The target was an HTH MarR-type domain-containing protein from Oxalobacteraceae: MPKKHEASLSPRVLAASEALRLTLKRLVREMRRDASENGGDIPLVQYMLLAIIQEQPGIGVAELARMENVRAATMSGHIKSMEEAGLVERSAPDPQDRRRSGLQATALGTERIEALRDKRRDWMAQRIAGLTPAQLSALEAAIEPLNLIGSP

The starting design was a 72-residue minibinder: SSPLEELLSLMRFLFNAVGGSSEEAKRELREAEDKMRRVYELAKSPSDDVMDALFQYMIEFLVQVIKDLENQ

Modelled complex:
């Protein structure tokens, strides 16, 4: 009976699977849309660079170019754009390597990335806060099943 | 497991859930994973800001996968 395994998937299970897939697609798109509307005009590559520069003040263009897998000239273009936007600035040249330019976040860069992080961290909670008590209860009851189907 | 491995597991789960299956899409997934590992390793002790940036990168990647599937 080579078809027994497929015949064990009920119409109810197949419908739930499709509904969940469509819901996940919608949630992914909403997360992108929310970031765009609340994140300002910082391109994602610049956000990523700024986060690293803030964490490692003095980091050089060569290290960042390797991270992005691009040439140093290409990375210098990203950095110039960020300097023009007031997000980063150059620090004193490295005394041991004059070609290496150290980078640090400006006060504006620091304020901008903190605001973006705070808005994204709260996004899900703000959406959940809009649910009725019954809807919240249904969501809470779904957490364990979702963890189960996400496990290998 | 590390915060990176948890995020990569989420990305793989969502990739499969949204219908990613072609060899081209799987190659793109591996490239995205490699990029995320490079960012994580460069950060050494990744802050919440770095982890948020990685999460957003995952979201942009998944949106592109969805768009590619709809244009086939």
């Amino acid at each position: 009976m080579p078809k027994k395994h497929e015949a064990s998937l009920s119409p109810r299970v197949l419908a739930a699977s499709e509904a969940l897939r469509l819901t996940l697609k919608r949630l992914v798109r909403e997360m992108r849309r929310d970031a765009s509307e609340n994140g300002g005009d910082i391109p994602l590559v610049q956000y990523m660079l700024l986060a690293i520069i803030q964490e490692q003040p003095g980091i050089g263009v060569a290290e960042l170019a390797r991270m992005e897998n691009v040439r140093a000239a290409t990375m210098s273009g990203h950095i110039k754009s960020m300097e023009e936007a007031g997000l980063v600035e150059r620090s004193a040249p490295d005394p041991q390597d004059r070609r290496r330019s150290g980078l640090q976040a400006t006060a504006l860069g620091t304020e901008r990335i903190e605001a973006l992080r705070d808005k994204r961290r709260d996004w899900m909670a703000q959406r959940i806060a809009g649910l009725t008590p019954a809807q919240l209860s249904a969501l809470e009851a779904a957490i364990e099943p979702l963890n189960l189907i996400g496990s290998p | 497991s590390s915060p990176l491995e948890e995020l990569l597991s989420l990305m793989r789960f969502l990739f499969n859930a949204v219908g990613g299956s072609s060899e081209e899409a799987k190659r793109e997934l591996r490239e995205a994973e490699d990029k995320m590992r490079r960012v994580y390793e460069l950060a050494k002790s990744p802050s919440d800001d770095v982890m948020d940036a990685l999460f957003q990168y995952m979201i942009e990647f998944l949106v592109q996968v969805i768009k590619d599937l709809e244009n086939q």

The site was mostly helical, with hydrophobic patches around target Leu24, Val28 and Met31 and around Tyr47, Met48, Ile52 and Met67, bordered by several arginines. The binder laid helix 3 across it, with helices 1 and 2 adding contacts. All structures and binding effects here are computed estimates that would still need testing at the bench. Each design was made from the best one so far, called the parent sequence.

The first design combined Asp48→Pro and Asp49→Asn at the start of helix 3. The aspartates had formed salt bridges with target Arg121 and Arg117, respectively, and Asp49 had also contacted target Gln54 and Ile113. Affinity was estimated to be higher than the starting design's, so both replacements were carried forward. Pro48 rested against target Arg117, while Asn49 hydrogen-bonded to target Gln54, Glu114 and Arg117. Proline often suits a helix's first turn, and an amide may sit better than an acid near a glutamate, but this design did not separate the two effects.

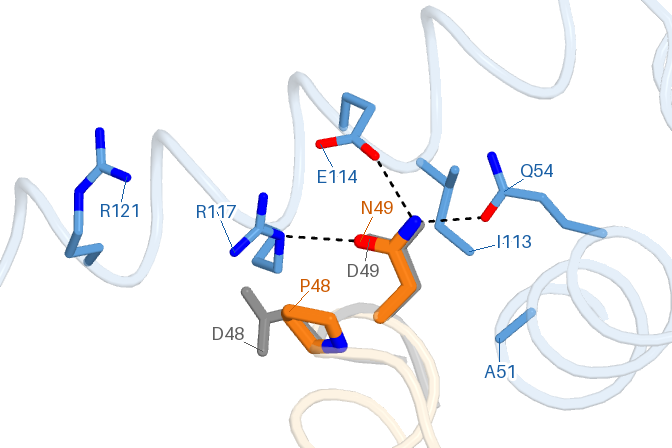
Asp48→Pro and Asp49→Asn near target Gln54, Glu114 and Arg117, with old side chains gray, new ones orange and target residues blue. Each close-up shows one of several predicted models, with close polar atoms joined by dashes; the text follows the consensus of the predictions, so the two can differ.

Gln56→Glu changed a helix 3 residue that had leaned on target Arg120. Predicted binding was essentially unaffected, and the parent sequence stayed. Glu56 formed a salt bridge with that arginine and touched target Tyr47, but binder Asp52 lost its hold on the same tyrosine, perhaps cancelling the gain.

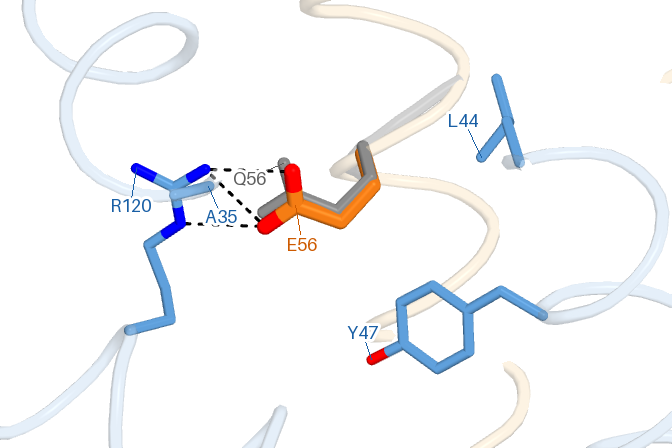
Gln56→Glu beside target Tyr47 and Arg120.

Gln56→Met replaced the same glutamine next to target Arg120; computed affinity roughly matched that of the parent sequence, which was retained. Methionine also lay against the arginine, suggesting that this contact did not need an amide.

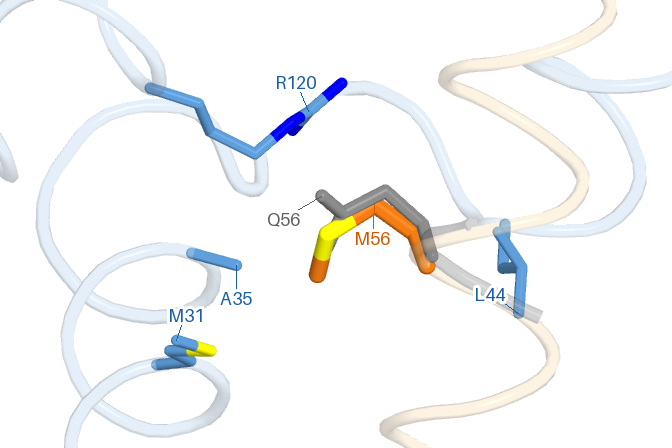
Gln56→Met with target Met31, Leu44 and Arg120.

Phe13→Lys, Val18→Asp and Ser45→Tyr came together. In helix 1, Phe13 had rested on target Ile149 and Gly150, and Val18 on target Lys25, while loop residue Ser45 had grazed target Glu55. Affinity was estimated to be far lower, and the design was dropped. It could not be placed reliably on the target. Putting charges at two hydrophobic contacts was a plausible cause, although the tyrosine may have contributed.

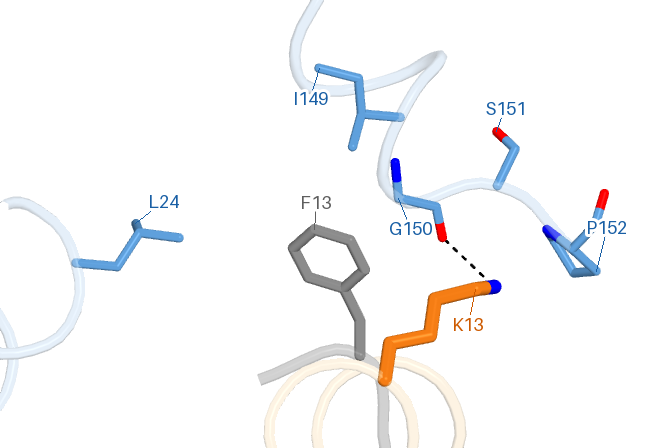
Phe13→Lys near target Leu24, Ile149 and Gly150.

Another design carried Phe13→Ile, Pro48→Leu and Asn49→Asp. Phe13 had covered target Ile149 and Gly150, Pro48 had met target Arg117, and Asn49 had supplied its hydrogen bonds. Predicted binding suffered, so none was kept. Ile13 reached only the glycine, Leu48 hardly met the arginine, and Asp49 traded the hydrogen bonds for a salt bridge to it. Poorer packing, the restored charge or both could have been responsible.

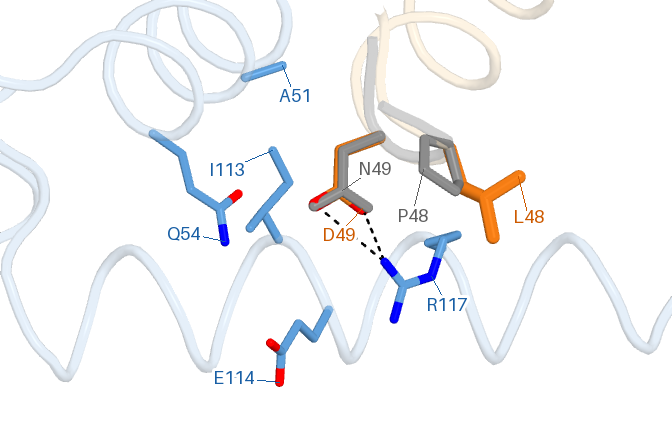
Pro48→Leu and Asn49→Asp by target Gln54, Glu114 and Arg117.

Phe13→Val was paired with Lys44→Arg, changing the ring against target Ile149 and Gly150 and a loop lysine against target Gln56. Modelled affinity was about level with the parent sequence's, and neither was adopted. Val13 touched only the glycine, and Arg44 preserved the lysine's contact. A smaller hydrophobic residue therefore seemed tolerable at binder position 13.

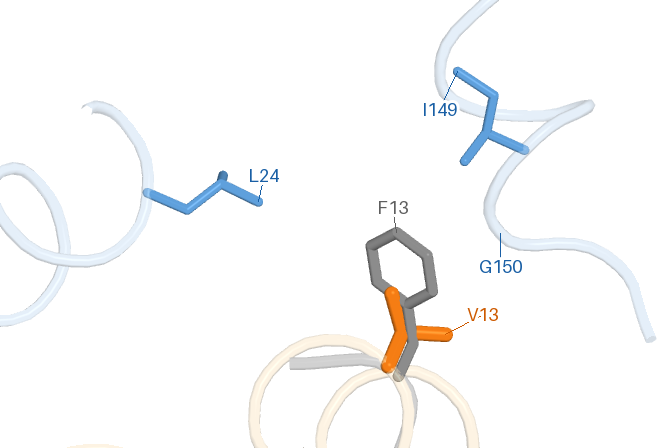
Phe13→Val facing target Leu24, Ile149 and Gly150.

Ser47→Arg replaced a loop serine that had hydrogen-bonded to target Glu55. The variant's affinity was estimated to be close to that of the parent sequence, which stayed in place. Despite the opposite charges, Arg47 only brushed the glutamate. Binder Val50 picked up a contact there, possibly offsetting the lost bond.

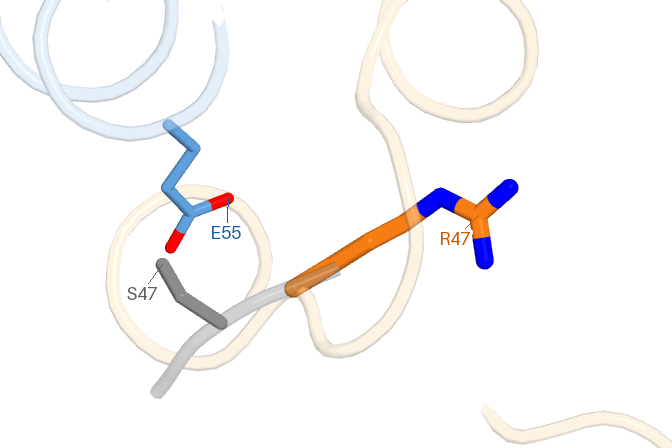
Ser47→Arg next to target Glu55.

Asn49→Gln lengthened the amide that had bonded to target Gln54, Glu114 and Arg117. Computed binding hardly moved, and asparagine remained. Gln49 lay against target Ile113 and Arg117 without those hydrogen bonds, so the exact bonding pattern appeared dispensable.

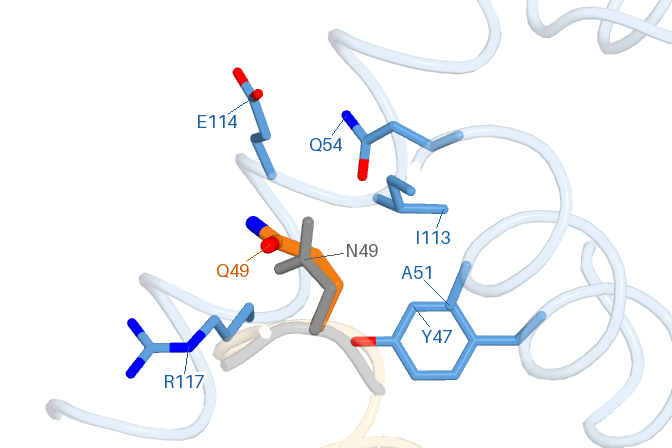
Asn49→Gln among target Gln54, Ile113, Glu114 and Arg117.

Asp52→Thr and Phe55→Asp altered the middle of helix 3. Asp52 had made a hydrogen bond to target Tyr47 and a salt bridge to target Arg120, and Phe55 had covered target Met31. Predicted affinity decreased, and the pair was discarded. Thr52 still touched target Tyr47 and Arg117 but made neither polar interaction, while Asp55 left the methionine. Losses at either position could have accounted for the decline.

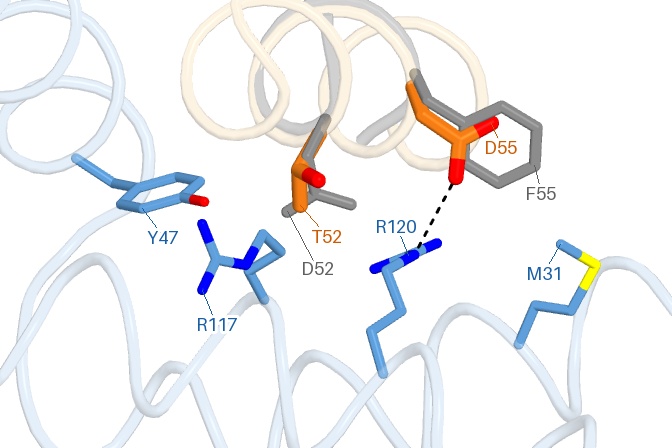
Asp52→Thr and Phe55→Asp with target Met31, Tyr47 and Arg120.

Next came Ala43→Lys, Pro48→Glu and Tyr57→Trp. The backbone of Ala43 had bonded to target Gln56, Pro48 had rested on target Arg117, and Tyr57 had spanned target Leu44 and Met48. Estimated affinity was lower than that of the parent sequence, which stood. Lys43 touched target Glu55, Glu48 formed a salt bridge with the arginine, and Trp57 kept only the methionine. The added charge pair apparently did not make up for the other changes.

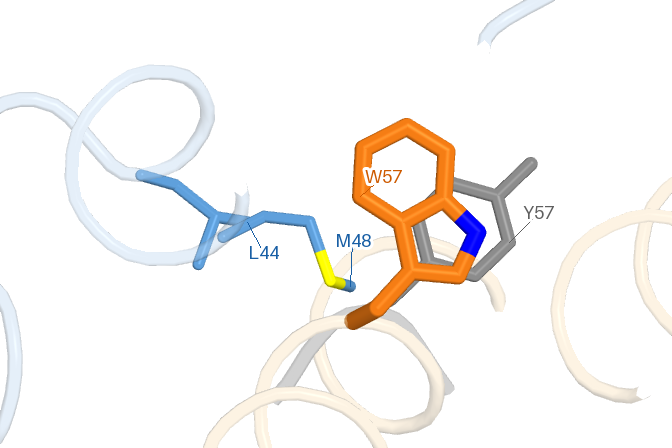
Tyr57→Trp beside target Leu44 and Met48.

Val63→Asp replaced a helix 3 valine that had sat against target Val28 and Arg32. Predicted binding improved, and this became the parent sequence. Asp63 kept only the arginine contact, and binder Ile66 gained one with target Arg29. A polar residue may have suited this arginine-rich edge better, though no salt bridge from Asp63 appeared to explain the gain.

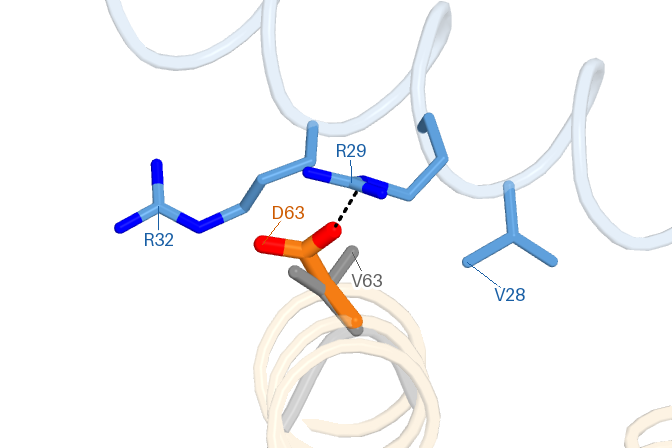
Val63→Asp near target Val28, Arg29 and Arg32.

Ala53→Phe was tried with Lys67→Tyr, both in helix 3. Ala53 had nestled against target Tyr47 and Met48, whereas Lys67 had no lasting partner. Computed affinity about matched the parent sequence's, and neither was kept. Phe53 additionally reached target Leu44, but binder Tyr57 lost target Leu44 and Met48, as though one ring had taken over from the other. Tyr67 found no steady contact.

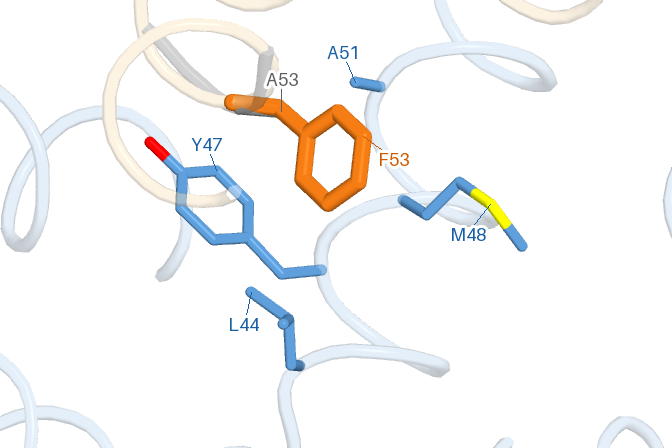
Ala53→Phe among target Leu44, Tyr47 and Met48.

Val39→Met, Leu42→Ile and Phe55→Val reshaped the hydrophobic contacts. On helix 2, Val39 had touched target Met48, Ile52 and Met67, and Leu42 target Ile52, Ile59 and Met67; Phe55 had lain on target Met31. Affinity was estimated to be similar, leaving the parent sequence unchanged. Met39 kept the same partners, Ile42 lost target Ile59, and Val55 had no stable contact. The ring at binder position 55 thus seemed nonessential, at least in this combination.

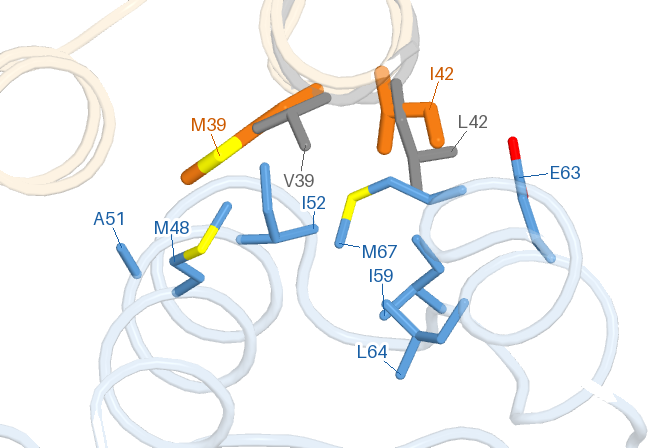
Val39→Met and Leu42→Ile with target Met48, Ile52, Ile59 and Met67.

Lys35→Ile, Asp63→His and Glu70→Asp were made together. Lys35, in helix 2, had touched target Met48 and paired with target Glu68, Asp63 had met target Arg32, and Glu70 had paired with target Arg29. Modelled binding improved, and all three entered the parent sequence. Ile35 only skimmed target Met67, His63 lay against both arginines, and Asp70 formed a salt bridge with target Lys25. The end of helix 3 may have fitted this basic patch better, but no single replacement could be credited.

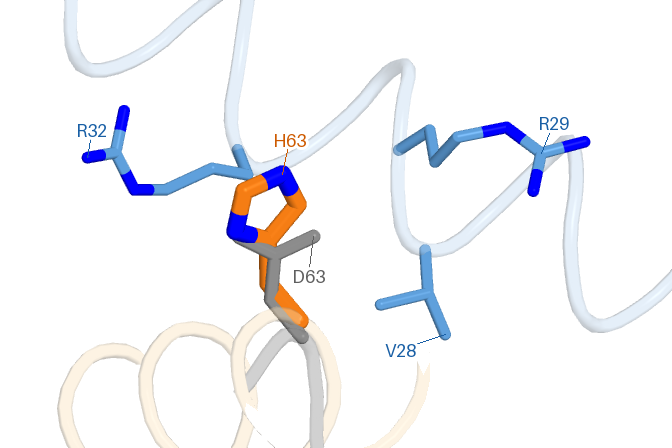
Asp63→His alongside target Val28, Arg29 and Arg32.

Asn49→Asp was then made alone, where asparagine had been bonding to target Gln54 and Arg117 and touching target Ile113. Predicted affinity decreased, so asparagine stayed. Aspartate exchanged the hydrogen bonds for a salt bridge with the arginine, which lost its contacts with binder Pro48 and Asp52. Since glutamine had been tolerated, the likely problem was negative charge, perhaps because target Glu114 lay nearby.

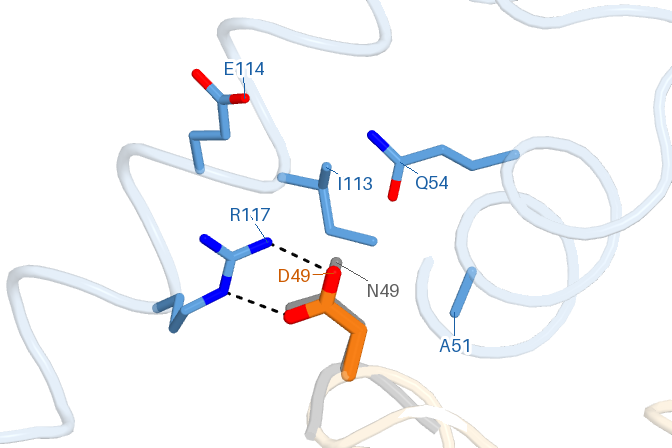
Asn49→Asp amid target Gln54, Ile113, Glu114 and Arg117.

Arg38→Gln, Val50→Tyr and Asp52→Glu formed another design. Arg38, in helix 2, had hydrogen-bonded to the backbone of target Arg66 and Met67, Val50 had sat on target Ala51, and Asp52 had engaged target Tyr47, Arg117 and Arg120. Affinity was estimated to be far below the parent sequence's, and the design was set aside. No dependable binding arrangement emerged, so the cause remained uncertain. Tyrosine may have been too bulky, or the other replacements may have broken polar anchors.

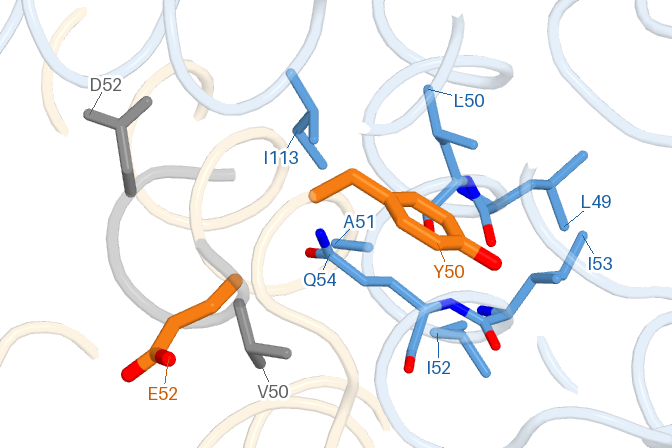
Val50→Tyr and Asp52→Glu overlaid on the parent sequence's pose, near target Ala51, Ile52 and Gln54.

The best design overall carried Lys35→Ile, Asp48→Pro, Asp49→Asn, Val63→His and Glu70→Asp. It had a confidently modelled interface and was predicted to bind far better than the starting design: SSPLEELLSLMRFLFNAVGGSSEEAKRELREAEDIMRRVYELAKSPSPNVMDALFQYMIEFLHQVIKDLDNQ

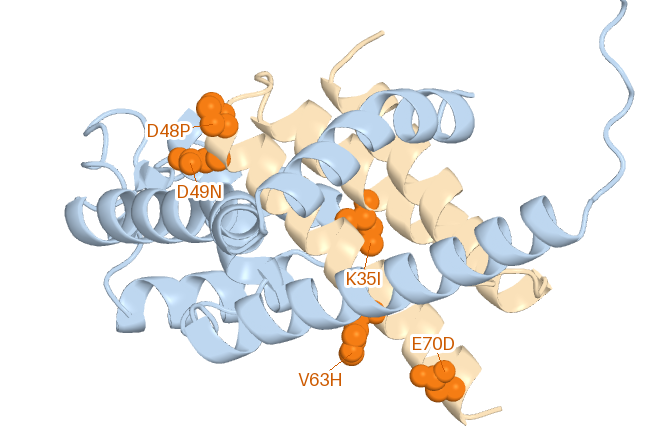
The final complex, with the target pale blue, the binder pale orange and side chains that differ from the start as orange spheres.

For this target, the predictions favored a binder whose helix 3 carried most of the interface. Binder Val50, Ala53 and Tyr57 covered the surface around target Met48 and Ala51, supported by hydrophobic side chains at binder positions 39 and 42 and, in helix 1, at 13, 14 and 18. The clearest preferences were a neutral amide at 49 and a polar residue at 63, either aspartate or, together with Ile35 and Asp70, histidine. Pro48, Arg38 and Asp52 looked worth keeping, although they were only changed alongside other residues, while positions 47 and 56 tolerated the replacements tried. The predictions argued against aspartate at 49, despite its salt bridge, and, less certainly, against charges on the helix 1 contact face or a bulky ring at 50.